# Designing a nanobody around a loop proline

A proline sits in a surface loop of the TfoX N-terminal domain-containing protein from Phaeodactylibacter xiamenensis, offering its rigid, nonpolar ring to a binder. Here that binder is a 115-residue nanobody.

Target sequence: MGVVKINIYSEMTDFDTIGKSLPGSKGGSMFGLRTYNMGRKPFMMLYEGELVCRLFGQDKAAALTLPGTRLFNPRNNRMENWVQIPREQGANWLEWAAKAQATVPG

Starting nanobody: QVQLVESGGGLVQAGGSLRLSCAASGFTFPPYILAWYRQAPGKEREWVAAIYLSGGTIKYADSVKGRFTISRDNAKNTVYLQMNSLKPEDTAVYYCYVLSPSVYWGQGTQVTVSA

Structure prediction before any mutation:
């Protein structure tokens, strides 16, 4: 029995706000870029103001259908399972971040 | 409006068990993540366990693996935390967490494990 006080957070379109909200995630760095990790394993990073998510299979394919979204390719070095999602898709970032986090083993 | 109702906390001796419940309602979308966190006195809130919508994946913090089990009952929109082999260091306020599409927290339920 009892009514629980509900805490509602602001719109989740900011990289650090999203990262801090996800279970067990910790801020980190990879390639000199800010990341969020499970343990030592990154699942998302921030590149040139855009969200880069670790995605596979159907989730990867679906993300790539979003306008402006493409494989992460820094300095023409394409990273097959990292998908770069533009700022214009910011309303979708939380969903993709959650999917990316699920991909980390253990 | 999203509502979270937690229950099941209490006082238990070391080696005992408790089952926490969090009834969740009012979501516009199915939750992407359902989770439990805890906060011991003088410590930061820490993640304990999570269930992800994608693939039904379940994850645990290392400190609770093998002792705690997270589960959900979709018909009741309720997430559970079965806590076995409890230790004094499990003493904390336990919080329900829901991501759908925003983050929501419960008010917490106290779990106290006596030696």
């Amino acid at each position: 029995m009892g009514v629980v006080k509900i805490n509602i957070y602001s719109e989740m379109t900011d990289f650090d706000t999203i990262g801090k909200s996800l279970p067990g995630s910790k801020g980190g760095s990879m390639f000199g870029l800010r990341t969020y990790n499970m343990g030592r394993k990154p699942f998302m990073m921030l590149y040139e103001g855009e969200l880069v998510c670790r995605l596979f299979g159907q989730d990867k394919a679906a993300a790539l259908t979003l306008p402006g979204t493409r494989l992460f390719n820094p300095r023409n070095n394409r990273m097959e399972n990292w998908v770069q999602i533009p700022r214009e898709q910011g309303a979708n970032w939380l969903e993709w971040a959650a999917k990316a986090q699920a991909t980390v083993p253990g | 409006q999203v509502q979270l109702v937690e229950s099941g906390g209490g006082l238990v001796q070391a080696g005992g068990s408790l089952r926490l419940s969090c009834a969740a309602s009012g979501f516009t979308f199915p939750p992407y993540i359902l989770a439990w966190y805890r906060q011991a006195p003088g410590k930061e809130r820490e993640w304990v366990a999570a269930i992800y919508l994608s693939g039904g994946t379940i994850k645990y913090a290392d400190s609770v693996k093998g002792r705690f089990t997270i589960s959900r009952d979709n018909a009741k929109n309720t997430v559970y935390l079965q806590m076995n082999s409890l230790k004094p260091e499990d003493t904390a306020v336990y919080y329900c967490y829901v991501l759908s599409p925003s983050v929501y927290w419960g008010q917490g339920t106290q779990v106290t494990v006596s030696a």

All structures and outcomes come from computed models of the complex, not from measurements. Residues are numbered sequentially along each chain, without an antibody numbering scheme.

At the start, target Pro23 is surrounded by the nanobody's Ile33, Ala35, Tyr37, Trp47, Ala50 and Tyr97, drawn from the framework and all three binding loops (CDRs). Nearby, binder Tyr32, Tyr52, Lys59 and Leu99 meet a helical stretch of the target from Leu94 to Ala102. Each candidate is built from and compared with the reference, meaning the best design so far.

## S54N/L99Y

S54N/L99Y is predicted to weaken binding greatly. In the reference, CDR2 Ser54 hydrogen-bonds to target Asp59, and CDR3 Leu99 rests on target Leu94. Tyrosine may be too bulky for that spot, but the candidate cannot be placed reliably, so its contacts are unknown. Neither edit is kept.

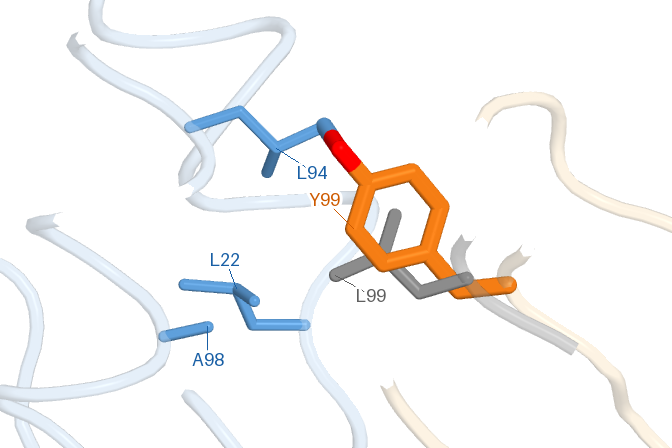
Binder edit L99Y near target Leu22, Leu94 and Ala98, with the old side chain gray, the new one orange and target residues blue. Here and below, any dashes link polar atoms that lie close in one sampled model; the text counts only contacts that most of the models share.

## A35E/P101F

This pair is predicted to be strongly deleterious and is dropped. CDR1 Ala35 originally lies against target Pro23, while CDR3 Pro101 grazes target Leu94. No trustworthy arrangement emerges after the edits. Burying a charge beside the proline ring could be costly, though the phenylalanine may also contribute.

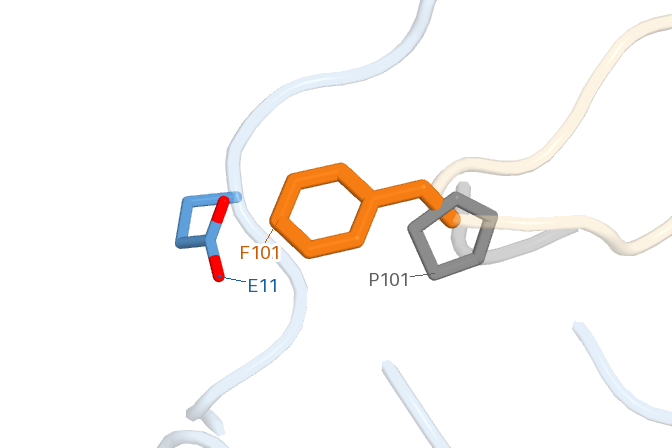
P101F near target Glu11, with the candidate laid onto the reference pose.

## Y52I/L99D

Y52I/L99D is predicted to destabilize the complex severely. Isoleucine cannot reproduce the hydrogen bond from CDR2 Tyr52 to target Gln101, and aspartate is a poor substitute for binder Leu99 against the greasy target Leu94. Both explanations are inferences, since the new binding geometry is uncertain. The reference stands.

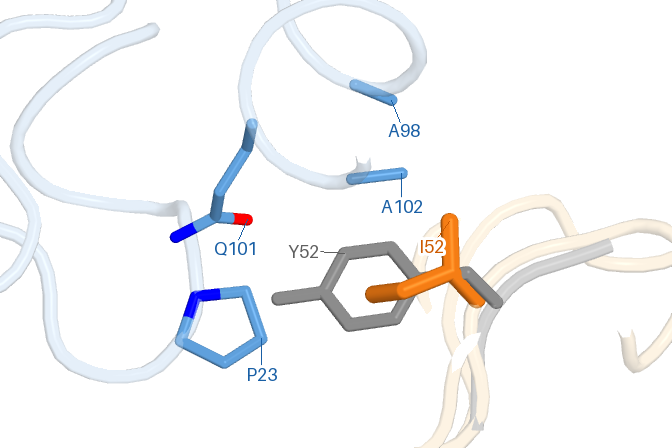
Y52I overlaid on the reference pose, near target Pro23, Ala98, Gln101 and Ala102.

## I33L/K59N

With I33L/K59N, binding is predicted to weaken sharply, and the starting design stays. Its CDR1 Ile33 spans target Pro23 and Ala98, while CDR2 Lys59 touches target Ala102 and hydrogen-bonds to the Val104 backbone. Leucine branches differently and asparagine has less reach, but without a dependable model neither can be blamed.

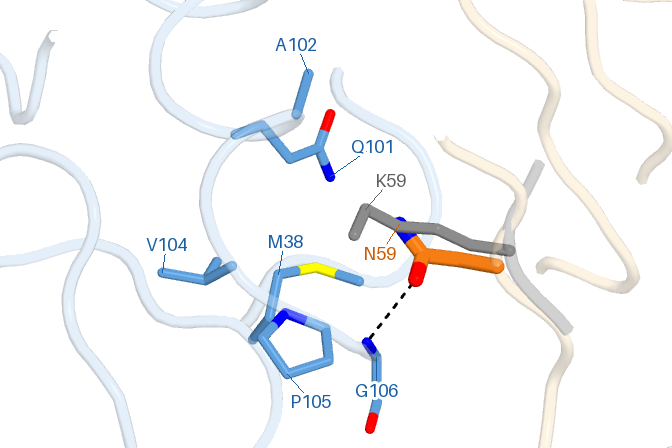
K59N near target Met38, Ala102, Val104 and Gly106.

## Y32L/V103I

Y32L/V103I is predicted to strengthen binding and becomes the reference. In CDR1, Leu32 retains the tyrosine's contact with target Glu95 and adds Ala98. In CDR3, Val103 only skims target Met12 and Ser21, whereas the larger isoleucine settles against Ile8 and Leu94. Better nonpolar packing at either position plausibly outweighs binder Lys59 losing touch with target Ala102.

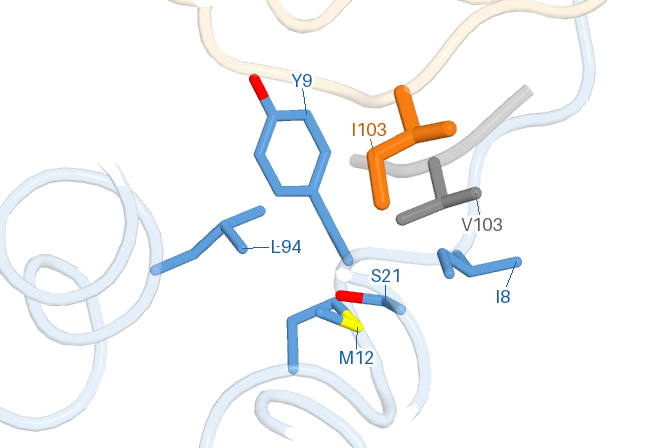
V103I among target Ile8, Tyr9, Met12, Ser21 and Leu94.

## L53S/G55N/P101R

Together, these edits are predicted to stabilize the complex, and all are carried forward. CDR3 Arg101 replaces a marginal proline contact with packing and a salt bridge to target Glu95. In CDR2, Asn55 hydrogen-bonds to the target's Ala102 backbone, where glycine offers nothing steady. Binder position 53 has no lasting contact before or after, so the new polar links are the likelier explanation.

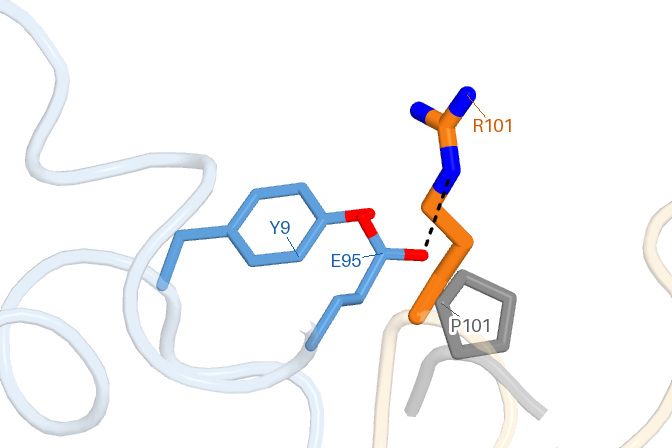
P101R beside target Tyr9 and Glu95.

## I33G/K59S/R101Y

I33G/K59S/R101Y is predicted to be highly deleterious. Binder Gly33 has no side chain to cover target Pro23 and Ala98, and Ser59 loses the hydrogen bond to target Val104. Binder Tyr101 meets target Leu94 and hydrogen-bonds to Glu95, but gives up the salt bridge. Gains elsewhere apparently cannot offset these losses, and the candidate is discarded.

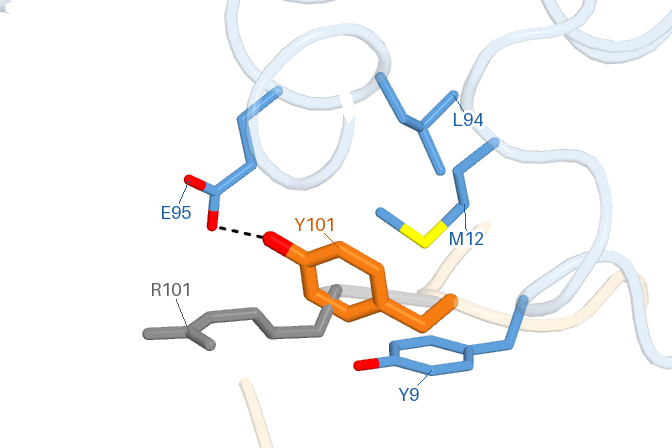
R101Y near target Tyr9, Met12, Leu94 and Glu95.

## S54T/N55G/T57V

These CDR2 edits are predicted to weaken binding and are not kept. Binder Thr54 sits more firmly on target Ala102 than serine does, while position 57 still only brushes it. Returning binder Asn55 to glycine removes the hydrogen bond to that alanine's backbone, the most visible candidate for the loss.

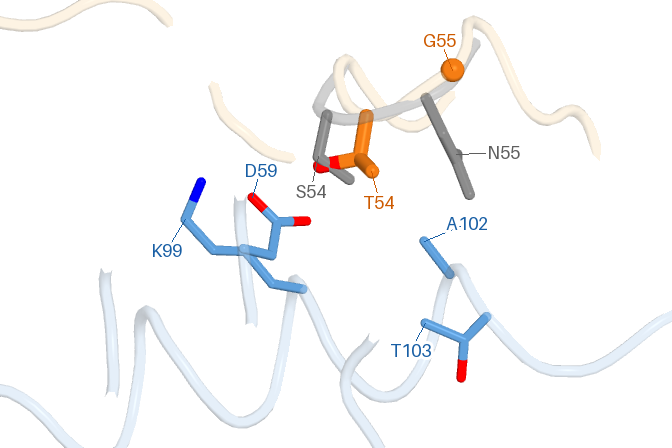
S54T/N55G near target Asp59, Lys99, Ala102 and Thr103.

## S54E/S102A

A large destabilization is predicted for S54E/S102A, so the reference holds. Both serines make only glancing contacts. CDR2 Glu54 gains a salt bridge to target Lys99 but also approaches the negative Asp59, while CDR3 Ala102 meets target Tyr9. Repulsion may be responsible, along with the loss of binder Asn55's hydrogen bond and of some packing on target Ala98.

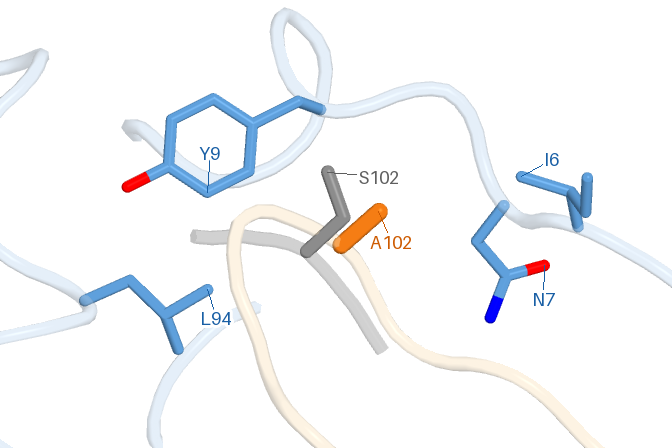
S102A near target Ile6, Asn7, Tyr9 and Leu94.

## Y52N/S54G/L99S

Y52N/S54G/L99S is predicted to weaken binding substantially and is rejected. Binder Asn52 finds the backbone of target Ala98 but abandons Gln101. Gly54 makes no steady contact, and Ser99 gives up leucine's hold on target Leu94 and Ala98. Binder Arg101's salt bridge disappears too. The smaller side chains probably leave the helix poorly covered.

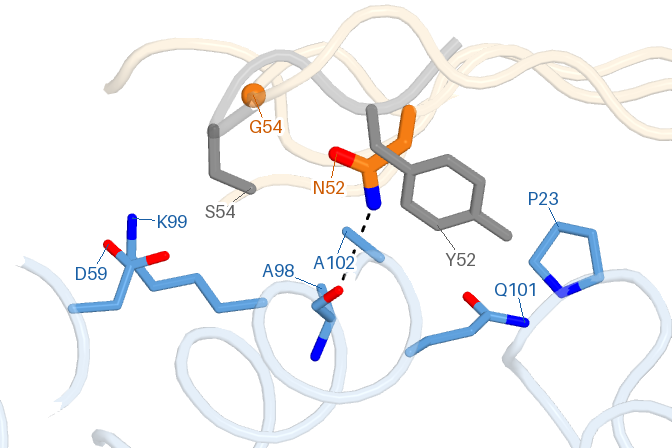
Y52N/S54G near target Pro23, Asp59, Ala98, Gln101 and Ala102.

## L99F/R101E

This CDR3 pair is predicted to destabilize the complex greatly. Binder Phe99 keeps leucine's target partners, Leu94 and Ala98, and adds Glu95. Binder Glu101, however, disengages where arginine forms a salt bridge. Reversing the charge near target Glu95 is a plausible cause, although the ring's bulk may also matter. Both edits are dropped.

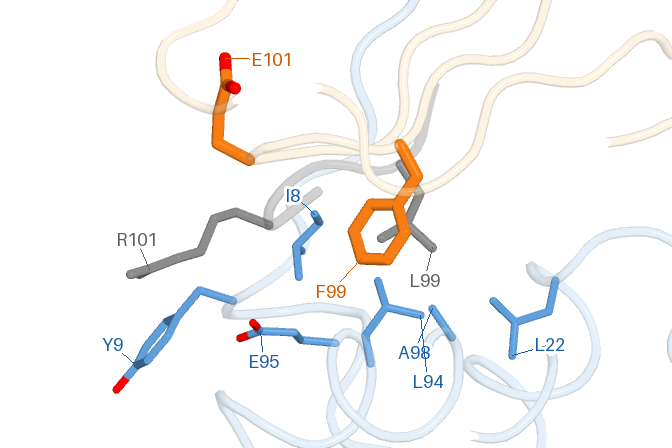
L99F/R101E near target Tyr9, Leu22, Leu94, Glu95 and Ala98.

## L32E/Y104F

L32E/Y104F is predicted to be roughly neutral, leaving the reference unchanged. CDR1 Glu32 trades leucine's packing on target Glu95 and Ala98 for a salt bridge to Lys99, while sitting near the like-charged Glu95. In CDR3, Phe104 contacts target Ile6, Asn7 and Ile8 in place of tyrosine's partner, Lys5. Gains and penalties may simply cancel.

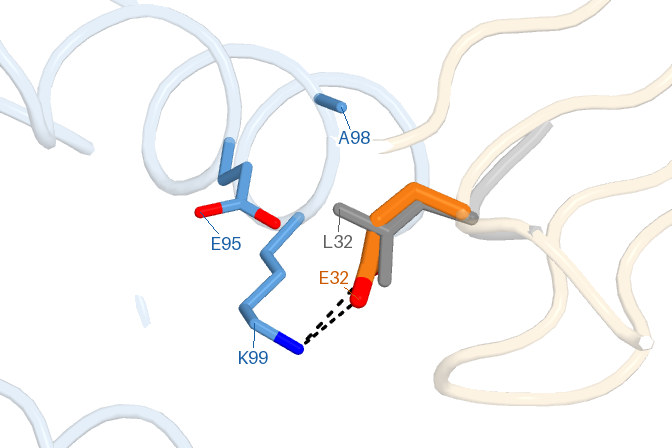
L32E beside target Glu95, Ala98 and Lys99.

## L99W/Y104E

Binding is predicted to be far weaker with L99W/Y104E, which is set aside. Binder Trp99 reaches beyond target Leu94 to Met12, Ser21 and Leu22, while Glu104 loses target Lys5. The nanobody shifts, breaking its Asn55 hydrogen bond. Accommodating tryptophan may disturb the wider fit, even as that side chain gains neighbors.

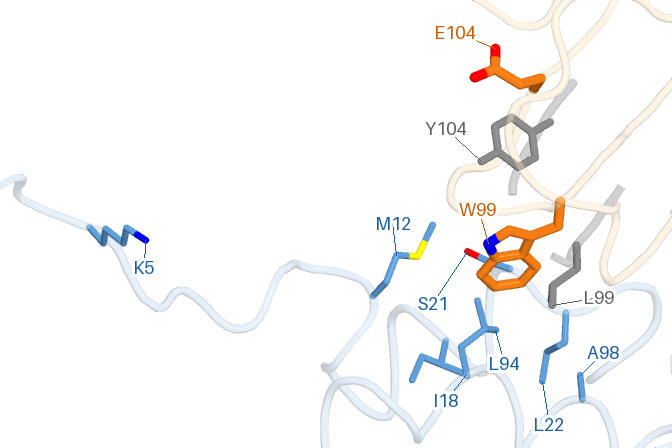
L99W/Y104E near target Lys5, Met12, Ser21, Leu22 and Leu94.

## K59S/S102L

K59S/S102L is predicted to be deleterious and is not adopted. Binder Lys59 lies along target Met38 and bonds to the Val104 backbone, whereas serine only grazes Met38 and Gly106. Binder Tyr52 also loses its hydrogen bond to target Gln101. CDR3 Leu102 stays as peripheral as serine, which points tentatively to the missing lysine.

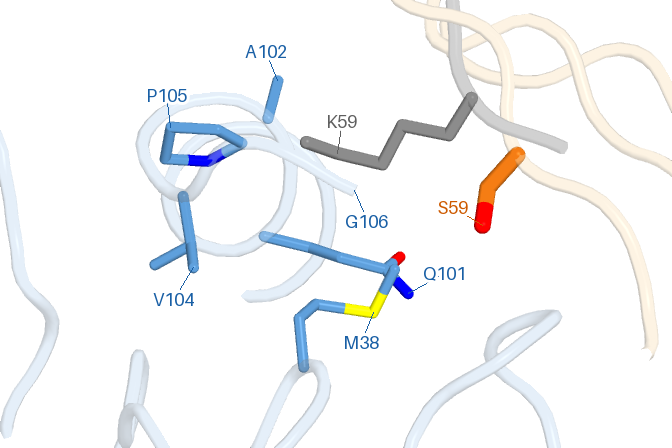
K59S near target Met38, Gln101, Val104 and Gly106.

## S102R/I103P

S102R/I103P is predicted to be beneficial and becomes the reference. CDR3 Pro103 rests on target Met12, replacing isoleucine's contacts, which by now are Ser21 and Leu94. Binder Arg102, like serine, hardly reaches the target. The nanobody repositions, bringing its Leu32 onto target Leu94 and its Lys59 onto Ala102, but losing the Asn55 hydrogen bond. Proline may favor a useful loop shape, though the contacts alone do not explain the gain.

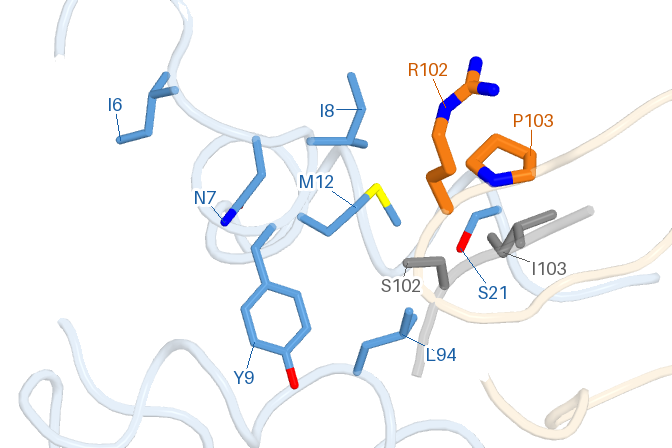
S102R/I103P near target Ile8, Tyr9, Met12, Ser21 and Leu94.

## Y52R/R102S

Y52R/R102S is predicted to destabilize the complex markedly, so the reference remains. Binder Arg52 preserves tyrosine's contacts with target Gln101 and Ala102, and binder position 102 is marginal either way. Elsewhere, binder Ile33 slips off target Ala98 and Lys59 off Ala102. These modest changes do not readily account for so large a drop.

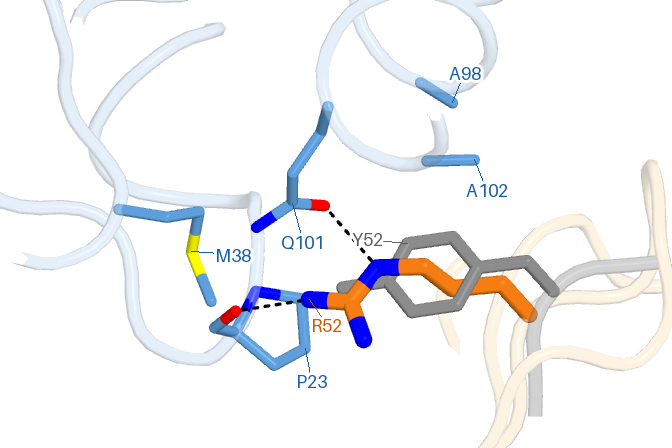
Y52R among target Pro23, Met38, Ala98, Gln101 and Ala102.

## I33V/Y52R/T57I

This combination is predicted to weaken binding greatly and is discarded. The shorter binder Val33 keeps target Pro23 but loses Ala98. Binder Arg52 switches its hydrogen bond from target Gln101 to the Ala98 backbone, and Ile57, like threonine, only skims target Ala102. A poorer fit between proline and helix seems likely, but no single edit is isolated.

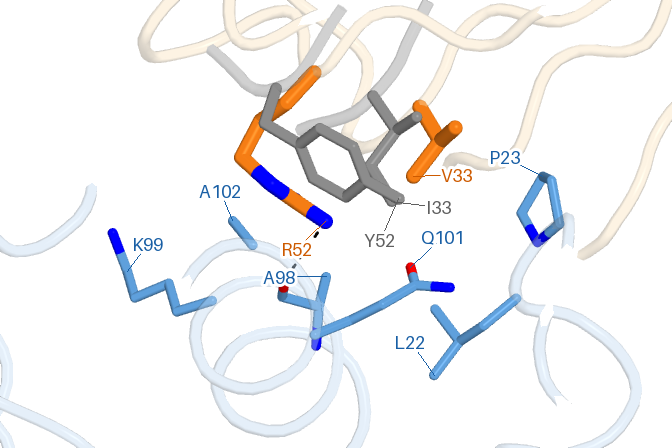
I33V/Y52R near target Pro23, Ala98, Gln101 and Ala102.

## The resulting design: Y32L/L53S/G55N/P101R/S102R/V103P

The best design overall is the reference established by S102R/I103P. It is predicted to bind far more strongly than the starting nanobody, and its interface is modelled with confidence.

Final sequence: QVQLVESGGGLVQAGGSLRLSCAASGFTFPPLILAWYRQAPGKEREWVAAIYSSNGTIKYADSVKGRFTISRDNAKNTVYLQMNSLKPEDTAVYYCYVLSRRPYWGQGTQVTVSA

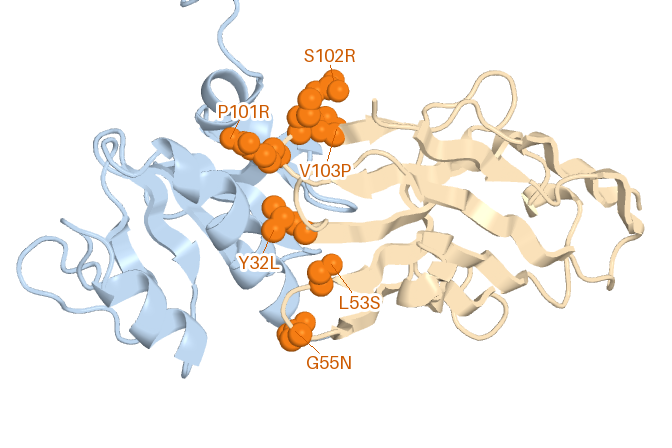
The whole final complex, with the target pale blue, the binder pale orange and side chains that differ from the start as orange spheres.

## What this target wants from a binder

The predictions favor a nonpolar cradle for target Pro23, built from binder Ile33, small alanines at 35 and 50, and aromatic Tyr37, Trp47 and Tyr97. Hydrogen bonds flank it, from binder Tyr52 to target Gln101, Lys59 to the target's Val104 backbone, and Tyr97 to its Ser21 backbone. Because edits come in groups and some positions never vary, individual preferences remain inferences.

Against the target's Leu94 to Ala98 stretch, the models favor medium-sized hydrophobic side chains, with leucine at binder positions 32 and 99. CDR3 does best with arginines at 101 and 102 and a proline at 103 against target Met12. Binder Arg101 first pairs with target Glu95 but ends up against Tyr9, so its value may go beyond charge.

The predictions argue against shortening binder Ile33 or Lys59, replacing Tyr52, or exchanging Leu99 for an aromatic or polar residue. Acidic side chains also warrant caution near target Pro23, Asp59 and Glu95: even with a salt bridge to target Lys99, no candidate that adds one is predicted to strengthen binding.